# Side-chain swaps in a minibinder against SsrA-binding protein

The target was SsrA-binding protein from *Ehrlichia canis*.

Target sequence: MDVIIENRKVRFNYFIIQEFDAGIVLIGSEVKSLRQRKVSIAEAYVTEKNMELWLCNLHISEYNHASTKNHNPTRPRKLLLRKKQIYKISGNIKNDGFTVVPLSLYFNEKGLAKAKIVIVKGKKLHDKRETIKTRDWNREKSRVLRGN

Starting minibinder: NKEFEKIIEMLKTEEGQQAFIQELLKNIDNPKLIKYVAKFIDYMADKDFDKFIKAFKELLEELKKQ

Predicted starting complex, target first:
């Protein structure tokens, strides 16, 4: 796994509900630009249209040496997922307060570009205490939730 | 029950509520649980402890039905 870019602010701004690995339908010039890490993920999001998922507002810079066909830097890009994953994600996009965003882009072991996408819900809590640990909570929670 | 009261006391703080939500997210395969997690996040953000505790008690009742 070779990480292209991470959206570092996702964990600060959101609770991550679920994660999925998806393929991305790319043009050759886009793949070349990703190899050069010429991409911005901060404003990207995922939307649903006709039971397909689209990665929107991902900026992949034009490739300098493309002589004939280059790409629109922010064109929507189709995500490749199993059908049941698309149904799960689509259902959560329609729920109040859930959003789907890319967490990272990477090249897999086969050299294919992939996106790690996440279902998230926004945090509104300012973190003022780092010393409060879940130590006692985990012990009590385990007894309540598992029984016995 | 002493342990139940200690959990309720921990849930009175936003830190305790956040820790509880994070722990639920570790085991989130159940669609009903996702619905409760969304409620907990909303109630914590609204600082509505009464609704948070009500949702917690409802979740416990749902878990006992299994």
């Amino acid at each position: 796994m070779d990480v292209i870019i991470e959206n570092r602010k996702v964990r600060f701004n959101y609770f991550i509900i679920q994660e999925f690995d998806a393929g991305i339908v790319l043009i050759g010039s886009e793949v070349k630009s990703l190899r050069q890490r010429k991409v911005s993920i901060a404003e990207a999001y995922v939307t649903e249209k006709n039971m397909e998922l689209w990665l929107c507002n991902l900026h992949i810079s034009e490739y300098n040496h493309a002589s004939t066909k280059n790409h629109n830097p922010t064109r929507p890009r189709k995500l490749l997922l199993r059908k049941k994953q698309i149904y799960k994600i689509s259902g959560n996009i329609k729920n109040d307060g859930f959003t789907v965003v890319p967490l990272s882009l990477y090249f897999n072991e086969k050299g294919l570009a992939k996106a790690k996408i996440v279902i998230v819900k926004g945090k509104k809590l300012h973190d003022k205490r780092e010393t409060i640990k879940t130590r006692d909570w985990n012990r009590e929670k385990s007894r309540v939730l598992r029984g016995n | 029950n002493k342990e139940f009261e200690k959990i309720i006391e921990m849930l009175k703080t936003e830190e305790g509520q956040q820790a509880f939500i994070q722990e639920l997210l570790k085991n989130i395969d159940n669609p009903k649980l996702i619905k409760y997690v969304a409620k907990f996040i909303d109630y914590m953000a609204d600082k509505d402890f009464d609704k948070f505790i009500k949702a917690f008690k409802e979740l416990l009742e749902e878990l006992k039905k299994q």

All structures and binding effects were predictions, made by evaluating modelled interfaces rather than by experiment.

## Around target Phe15 and Lys121

After the first step, Q18E+L25Y, the predicted affinity for the target was lower than that of the starting design, which remained the running best. In helix 2 of the binder, Gln18 had rested against target Phe15, and Leu25 against target Phe15 and Ile17. The variant could not be placed reliably, so its contacts were unknown. A rigid, hydroxyl-bearing tyrosine may have fitted that nonpolar patch poorly, but neither swap was tested alone.

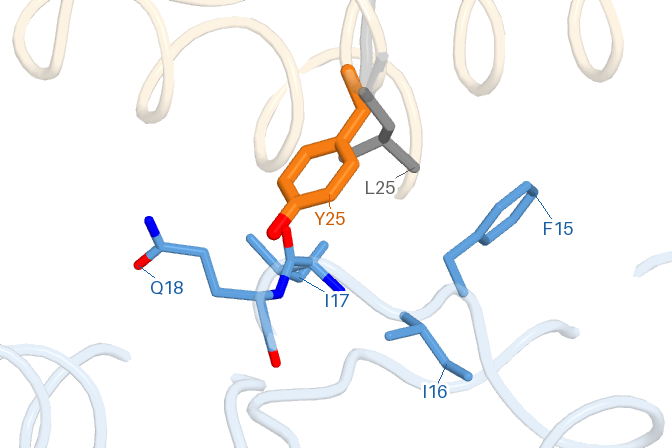
L25Y laid onto the earlier pose near target Phe15, Ile16 and Ile17, with the old side chain gray, the new one orange and target residues blue. These views use one predicted model apiece and draw its polar contacts as dashes; some don't hold up in repeat predictions, and the text doesn't count them.

Within the binder, the L11I+D42F change decreased predicted affinity and was dropped. Leu11, in helix 1, had no regular contact with the target, whereas Asp42, in helix 3, formed a salt bridge with target Lys121. The variant's position was uncertain, but phenylalanine cannot supply that charge pair, making D42F the likelier cause.

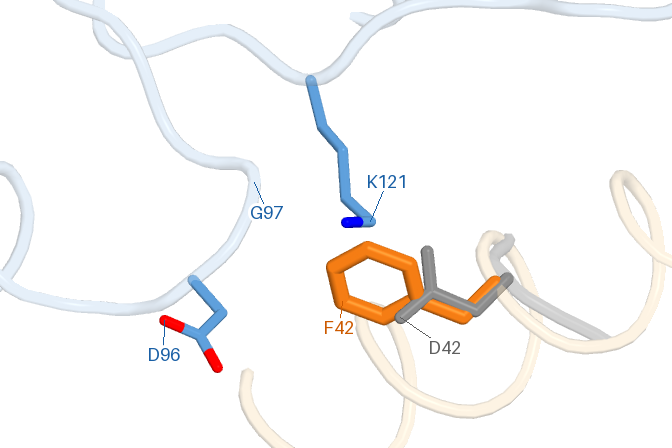
D42F laid onto the earlier pose beside target Asp96, Gly97 and Lys121.

Against the running best, Q18E+D46A was predicted to bind far better, and both swaps were carried forward. Binder Glu18 kept the contact with target Phe15 and added a salt bridge to target Lys123. Position 46, in helix 3, had no lasting contact as either residue, though alanine generally suits a helix better than aspartate. The new charge pair was a plausible source of the gain, without being isolated. The result also cast suspicion on L25Y in the first step.

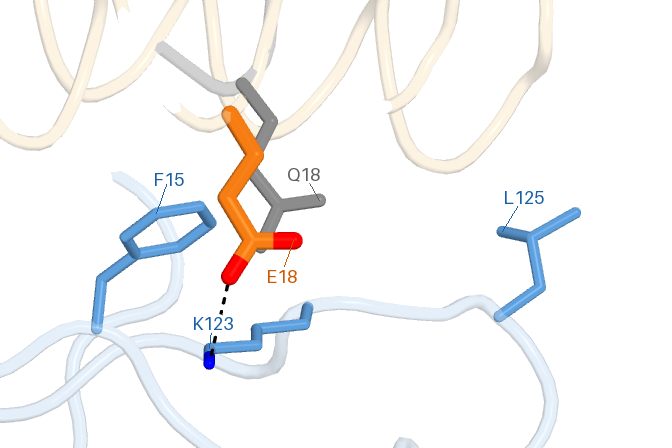
Q18E with target Phe15, Lys123 and Leu125.

Relative to the running best, L25I+L63V left the modelled association about the same and was not adopted. Binder Ile25 met target Phe15 and Ile17 as leucine had, and position 63, in helix 4, stayed out of the interface. The binder shifted and its Glu14 gained a salt bridge with target Lys124, with no evident net benefit.

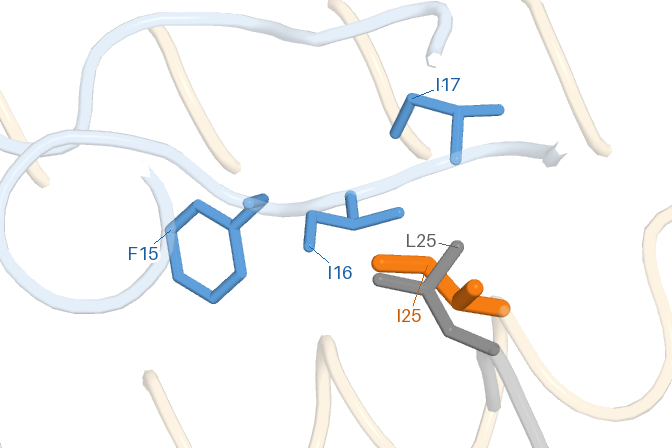
L25I beside target Phe15, Ile16 and Ile17.

Of the running best and the L25I+L60M variant, neither was clearly the better predicted binder, so the running best stood. The pose moved here too, and binder Ile25 again lay against target Phe15 and Ile17. Position 60, in helix 4, made no consistent contact before or after. Together, the two steps suggested that this patch accepted either aliphatic isomer.

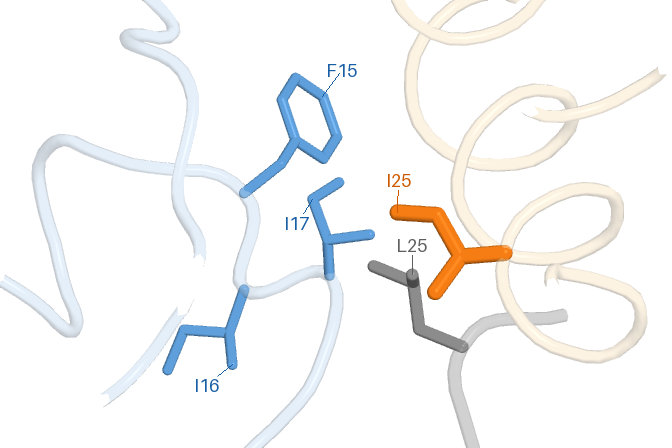
L25I in the L25I+L60M variant, with target Phe15, Ile16 and Ile17.

## Along target Lys121 to Leu125

The A45Y+A46W variant was predicted to associate far less readily than the running best and was discarded. Binder Ala45, in helix 3, had sat against target Lys124. Tyr45 reached target Lys123, Lys124 and Leu125, while binder Trp46 grazed Leu125, and the pose changed. Broader contact thus brought no advantage, perhaps because the large rings pushed the helix out of a closer fit.

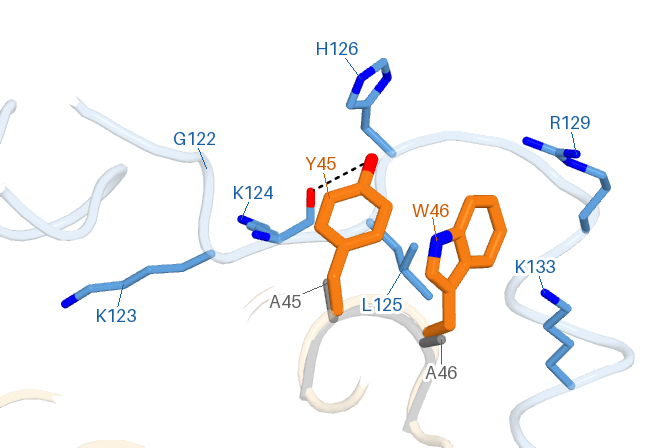
A45Y and A46W near target Lys123, Lys124 and Leu125, with the old binder laid onto the new pose.

After I21S+A45N, the predicted affinity was far lower, and neither swap was kept. Binder Ile21, in helix 2, had contacted target Phe15, and binder Ala45 had contacted target Lys124. No dependable pose emerged for the variant. Serine offers an aromatic ring little nonpolar surface, and asparagine is larger than alanine and less suited to a helix, so either could have contributed.

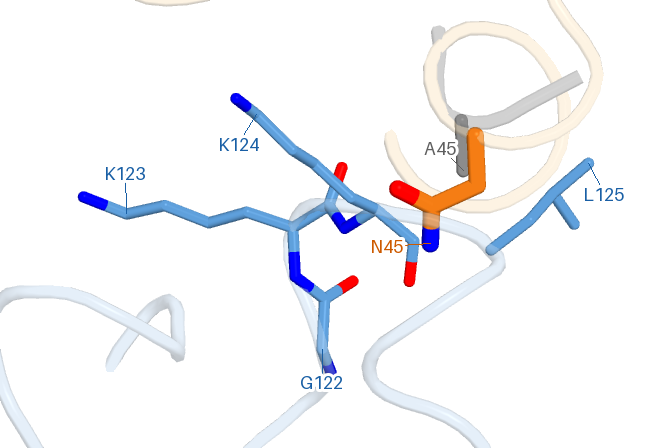
A45N laid onto the earlier pose along target Gly122 to Leu125.

The K35R+D42V change sharply decreased the binder's predicted affinity and was rejected. Binder Lys35, in helix 3, had no persistent target contact, while valine removed the carboxylate that paired position 42 with target Lys121. The variant could not be docked with confidence. As with D42F, a hydrophobic replacement for Asp42 accompanied a loss, suggesting that the charge mattered.

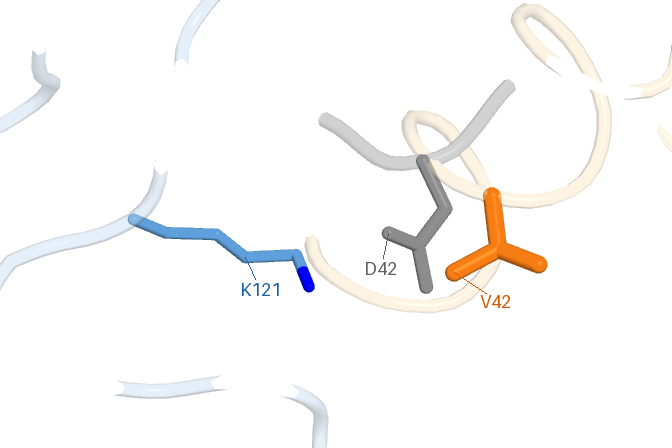
D42V laid onto the earlier pose opposite target Lys121.

## Target Phe15, Phe98 and their surroundings

Q22N+F40M was predicted to bind better than the running best and replaced it. Binder Asn22, in helix 2, retained the contact with target Phe15 using a shorter side chain. Position 40, in helix 3, had no sustained target contact as either residue. The binder settled differently, bringing its Ile34 against target Ile17 and its Glu14 into a salt bridge with target Lys124. This repositioning may have helped, but it could not be assigned to one swap.

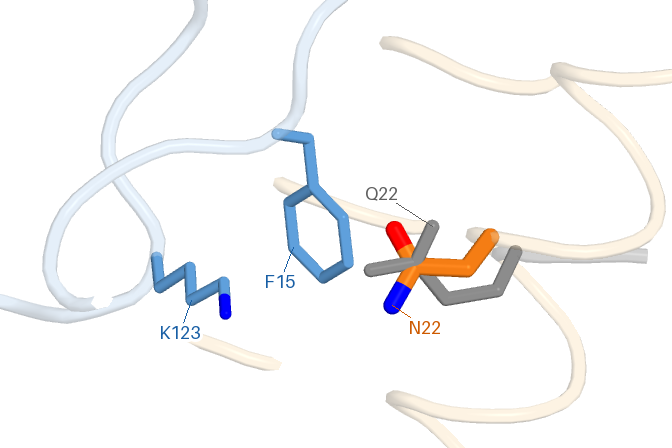
Q22N with target Phe15 and Lys123.

Relative to the running best, A38V+I41F greatly weakened the predicted association and was set aside. Both positions lay on the binding face of helix 3, with Ala38 against target Phe98 and Lys121, and Ile41 against target Phe15 and Lys121. The variant had no well-defined placement. Both swaps added bulk where the surfaces already met, so crowding was a reasonable, unconfirmed explanation.

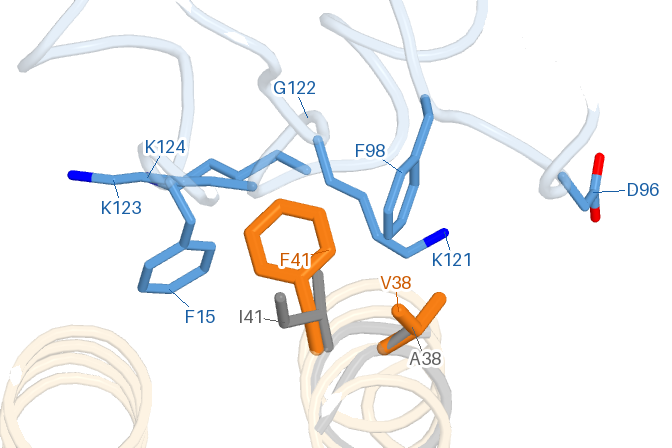
I41F and A38V laid onto the earlier pose near target Phe15, Phe98 and Lys121.

Between the running best and the K35R+K54E variant, the predictions favored neither, and the running best was retained. Binder Lys35 now brushed target Asn95, a marginal contact that arginine did not maintain. Position 54, in helix 4, stayed clear of the target with either charge. The apparent tolerance of K35R pointed to D42V as the main cause of the earlier loss.

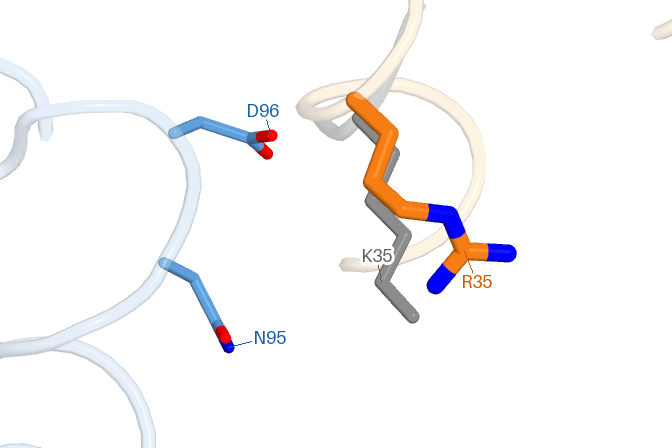
K35R near target Asn95 and Asp96.

## Target Lys123 and the adjoining loop

The E18D+A45P variant was modelled as associating much less readily than the running best and was not kept. Binder Asp18 preserved the Phe15 contact and Lys123 salt bridge on the target, but lost glutamate's additional packing against that lysine. Binder Pro45 still touched target Lys124, although the pose moved and the bridge from binder Glu14 to that residue disappeared. Proline may have distorted helix 3, and aspartate's shorter reach may have added to the cost.

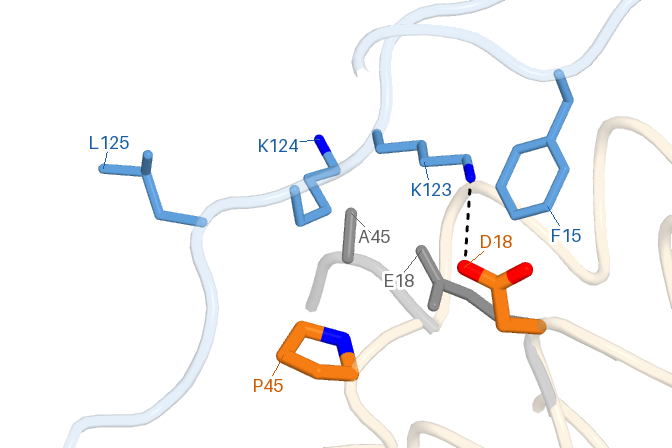
E18D and A45P with target Phe15, Lys123, Lys124 and Leu125, the old binder laid onto the new pose.

After E18R+D29N, the predicted affinity was far lower, leaving the running best in place. Binder Arg18 still met target Phe15 but no longer engaged target Lys123, and the bridge between binder Glu14 and target Lys124 was also lost. Position 29, in a binder loop, had no stable contact in either form. Reversing the charge beside a lysine-rich loop was the most plausible cause.

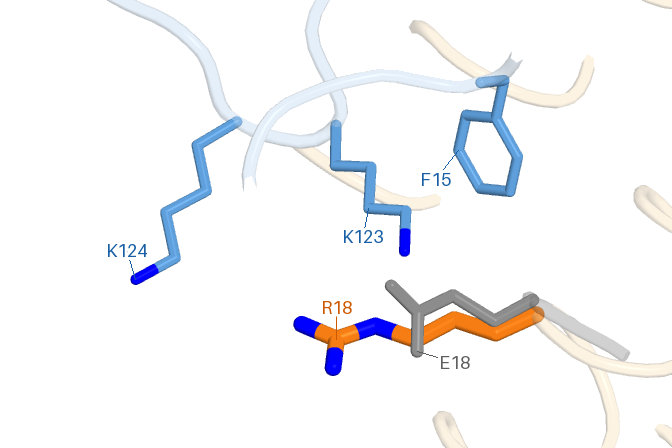
E18R with target Phe15, Lys123 and Lys124.

The V37I+M44F change in helix 3 increased the binder's predicted affinity and became the running best. Position 37 remained outside the interface, while Phe44 contacted target Phe15 and Lys123, as methionine had. An aromatic ring may have fitted better against the phenylalanine and the lysine's hydrocarbon stem, though an indirect effect of Ile37 was not excluded. The gain came despite losing the bridge from binder Glu14 to target Lys124.

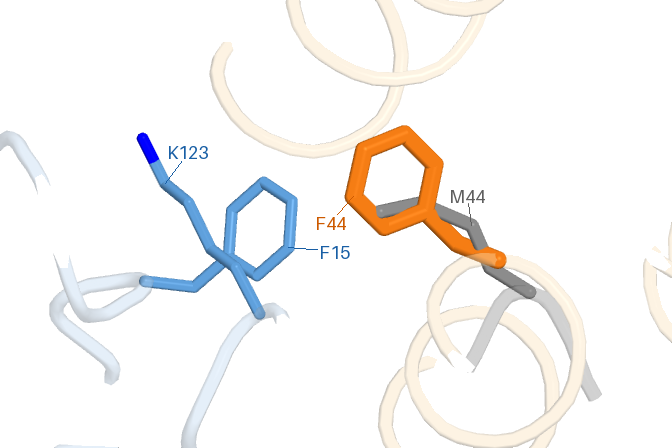
M44F beside target Phe15 and Lys123.

Compared with the running best, A46M+K47F was predicted to bind far worse and was dropped. Binder Ala46 had only skimmed target Leu125, and Lys47, in the following binder loop, had no regular contact. With the variant's placement unresolved, contacts did not explain the loss. Larger hydrophobic residues may have disturbed the end of helix 3.

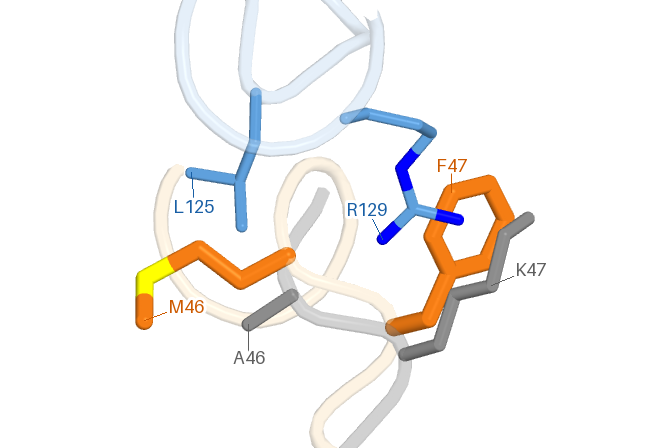
K47F and A46M laid onto the earlier pose near target Leu125 and Arg129.

Relative to the running best, N22Q+A46D weakened the predicted association and was not adopted. These swaps restored two starting residues. Binder Gln22 still contacted target Phe15, while binder Asp46 lightly touched target Leu125 and Lys128. The contacts offered little explanation, but the result suggested that Asn22, Ala46 or both had been useful.

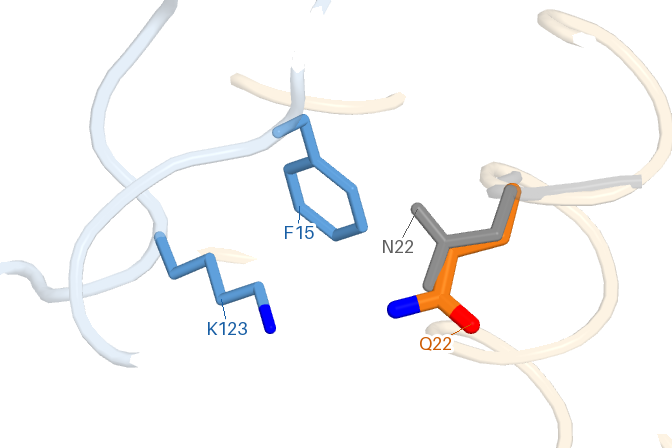
N22Q with target Phe15 and Lys123.

## The resulting interface

The best design overall carried Q18E+Q22N+V37I+F40M+M44F+D46A. It was predicted to bind far better than the start, with a confidently modelled interface.

Final sequence: NKEFEKIIEMLKTEEGQEAFINELLKNIDNPKLIKYIAKMIDYFAAKDFDKFIKAFKELLEELKKQ

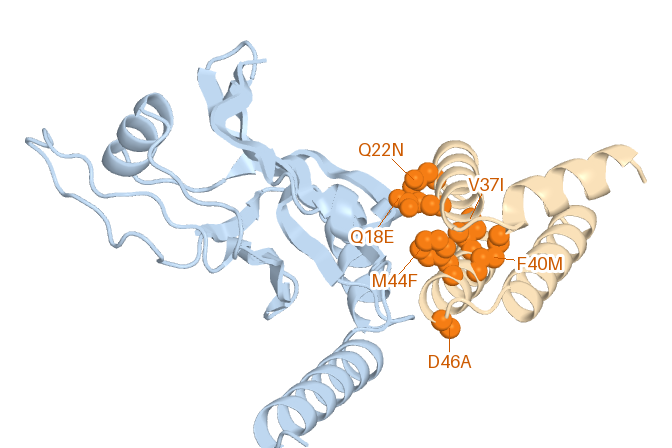
The final complex, with the target pale blue, the binder pale orange and side chains that differ from the start as orange spheres.

The predictions favored a binder that surrounded target Phe15 with close-fitting side chains from helices 2 and 3. Binder Ile21, Leu25, Ile41 and Phe44 supplied the nonpolar surface, flanked by Glu18 and Asn22, while Leu25 and Ile34 covered target Ile17. Position 25 appeared to accept leucine or isoleucine.

They also favored acidic partners for two target lysines: binder Glu18 for Lys123 and binder Asp42 for Lys121. The bridge from binder Glu14 to target Lys124 appeared dispensable. Small residues were preferred along helix 3, with Ala38 against target Phe98 and Lys121, Ala45 against target Lys124 and Leu125, and Ala46 at the rim.

Because every swap was tested in a pair, the cautions remained inferences. The predictions disfavored a positive charge at binder position 18, hydrophobic residues at 42, serine at 21, tyrosine at 25, proline in the contacting helix, and added bulk at 38, 41, 45 and 46.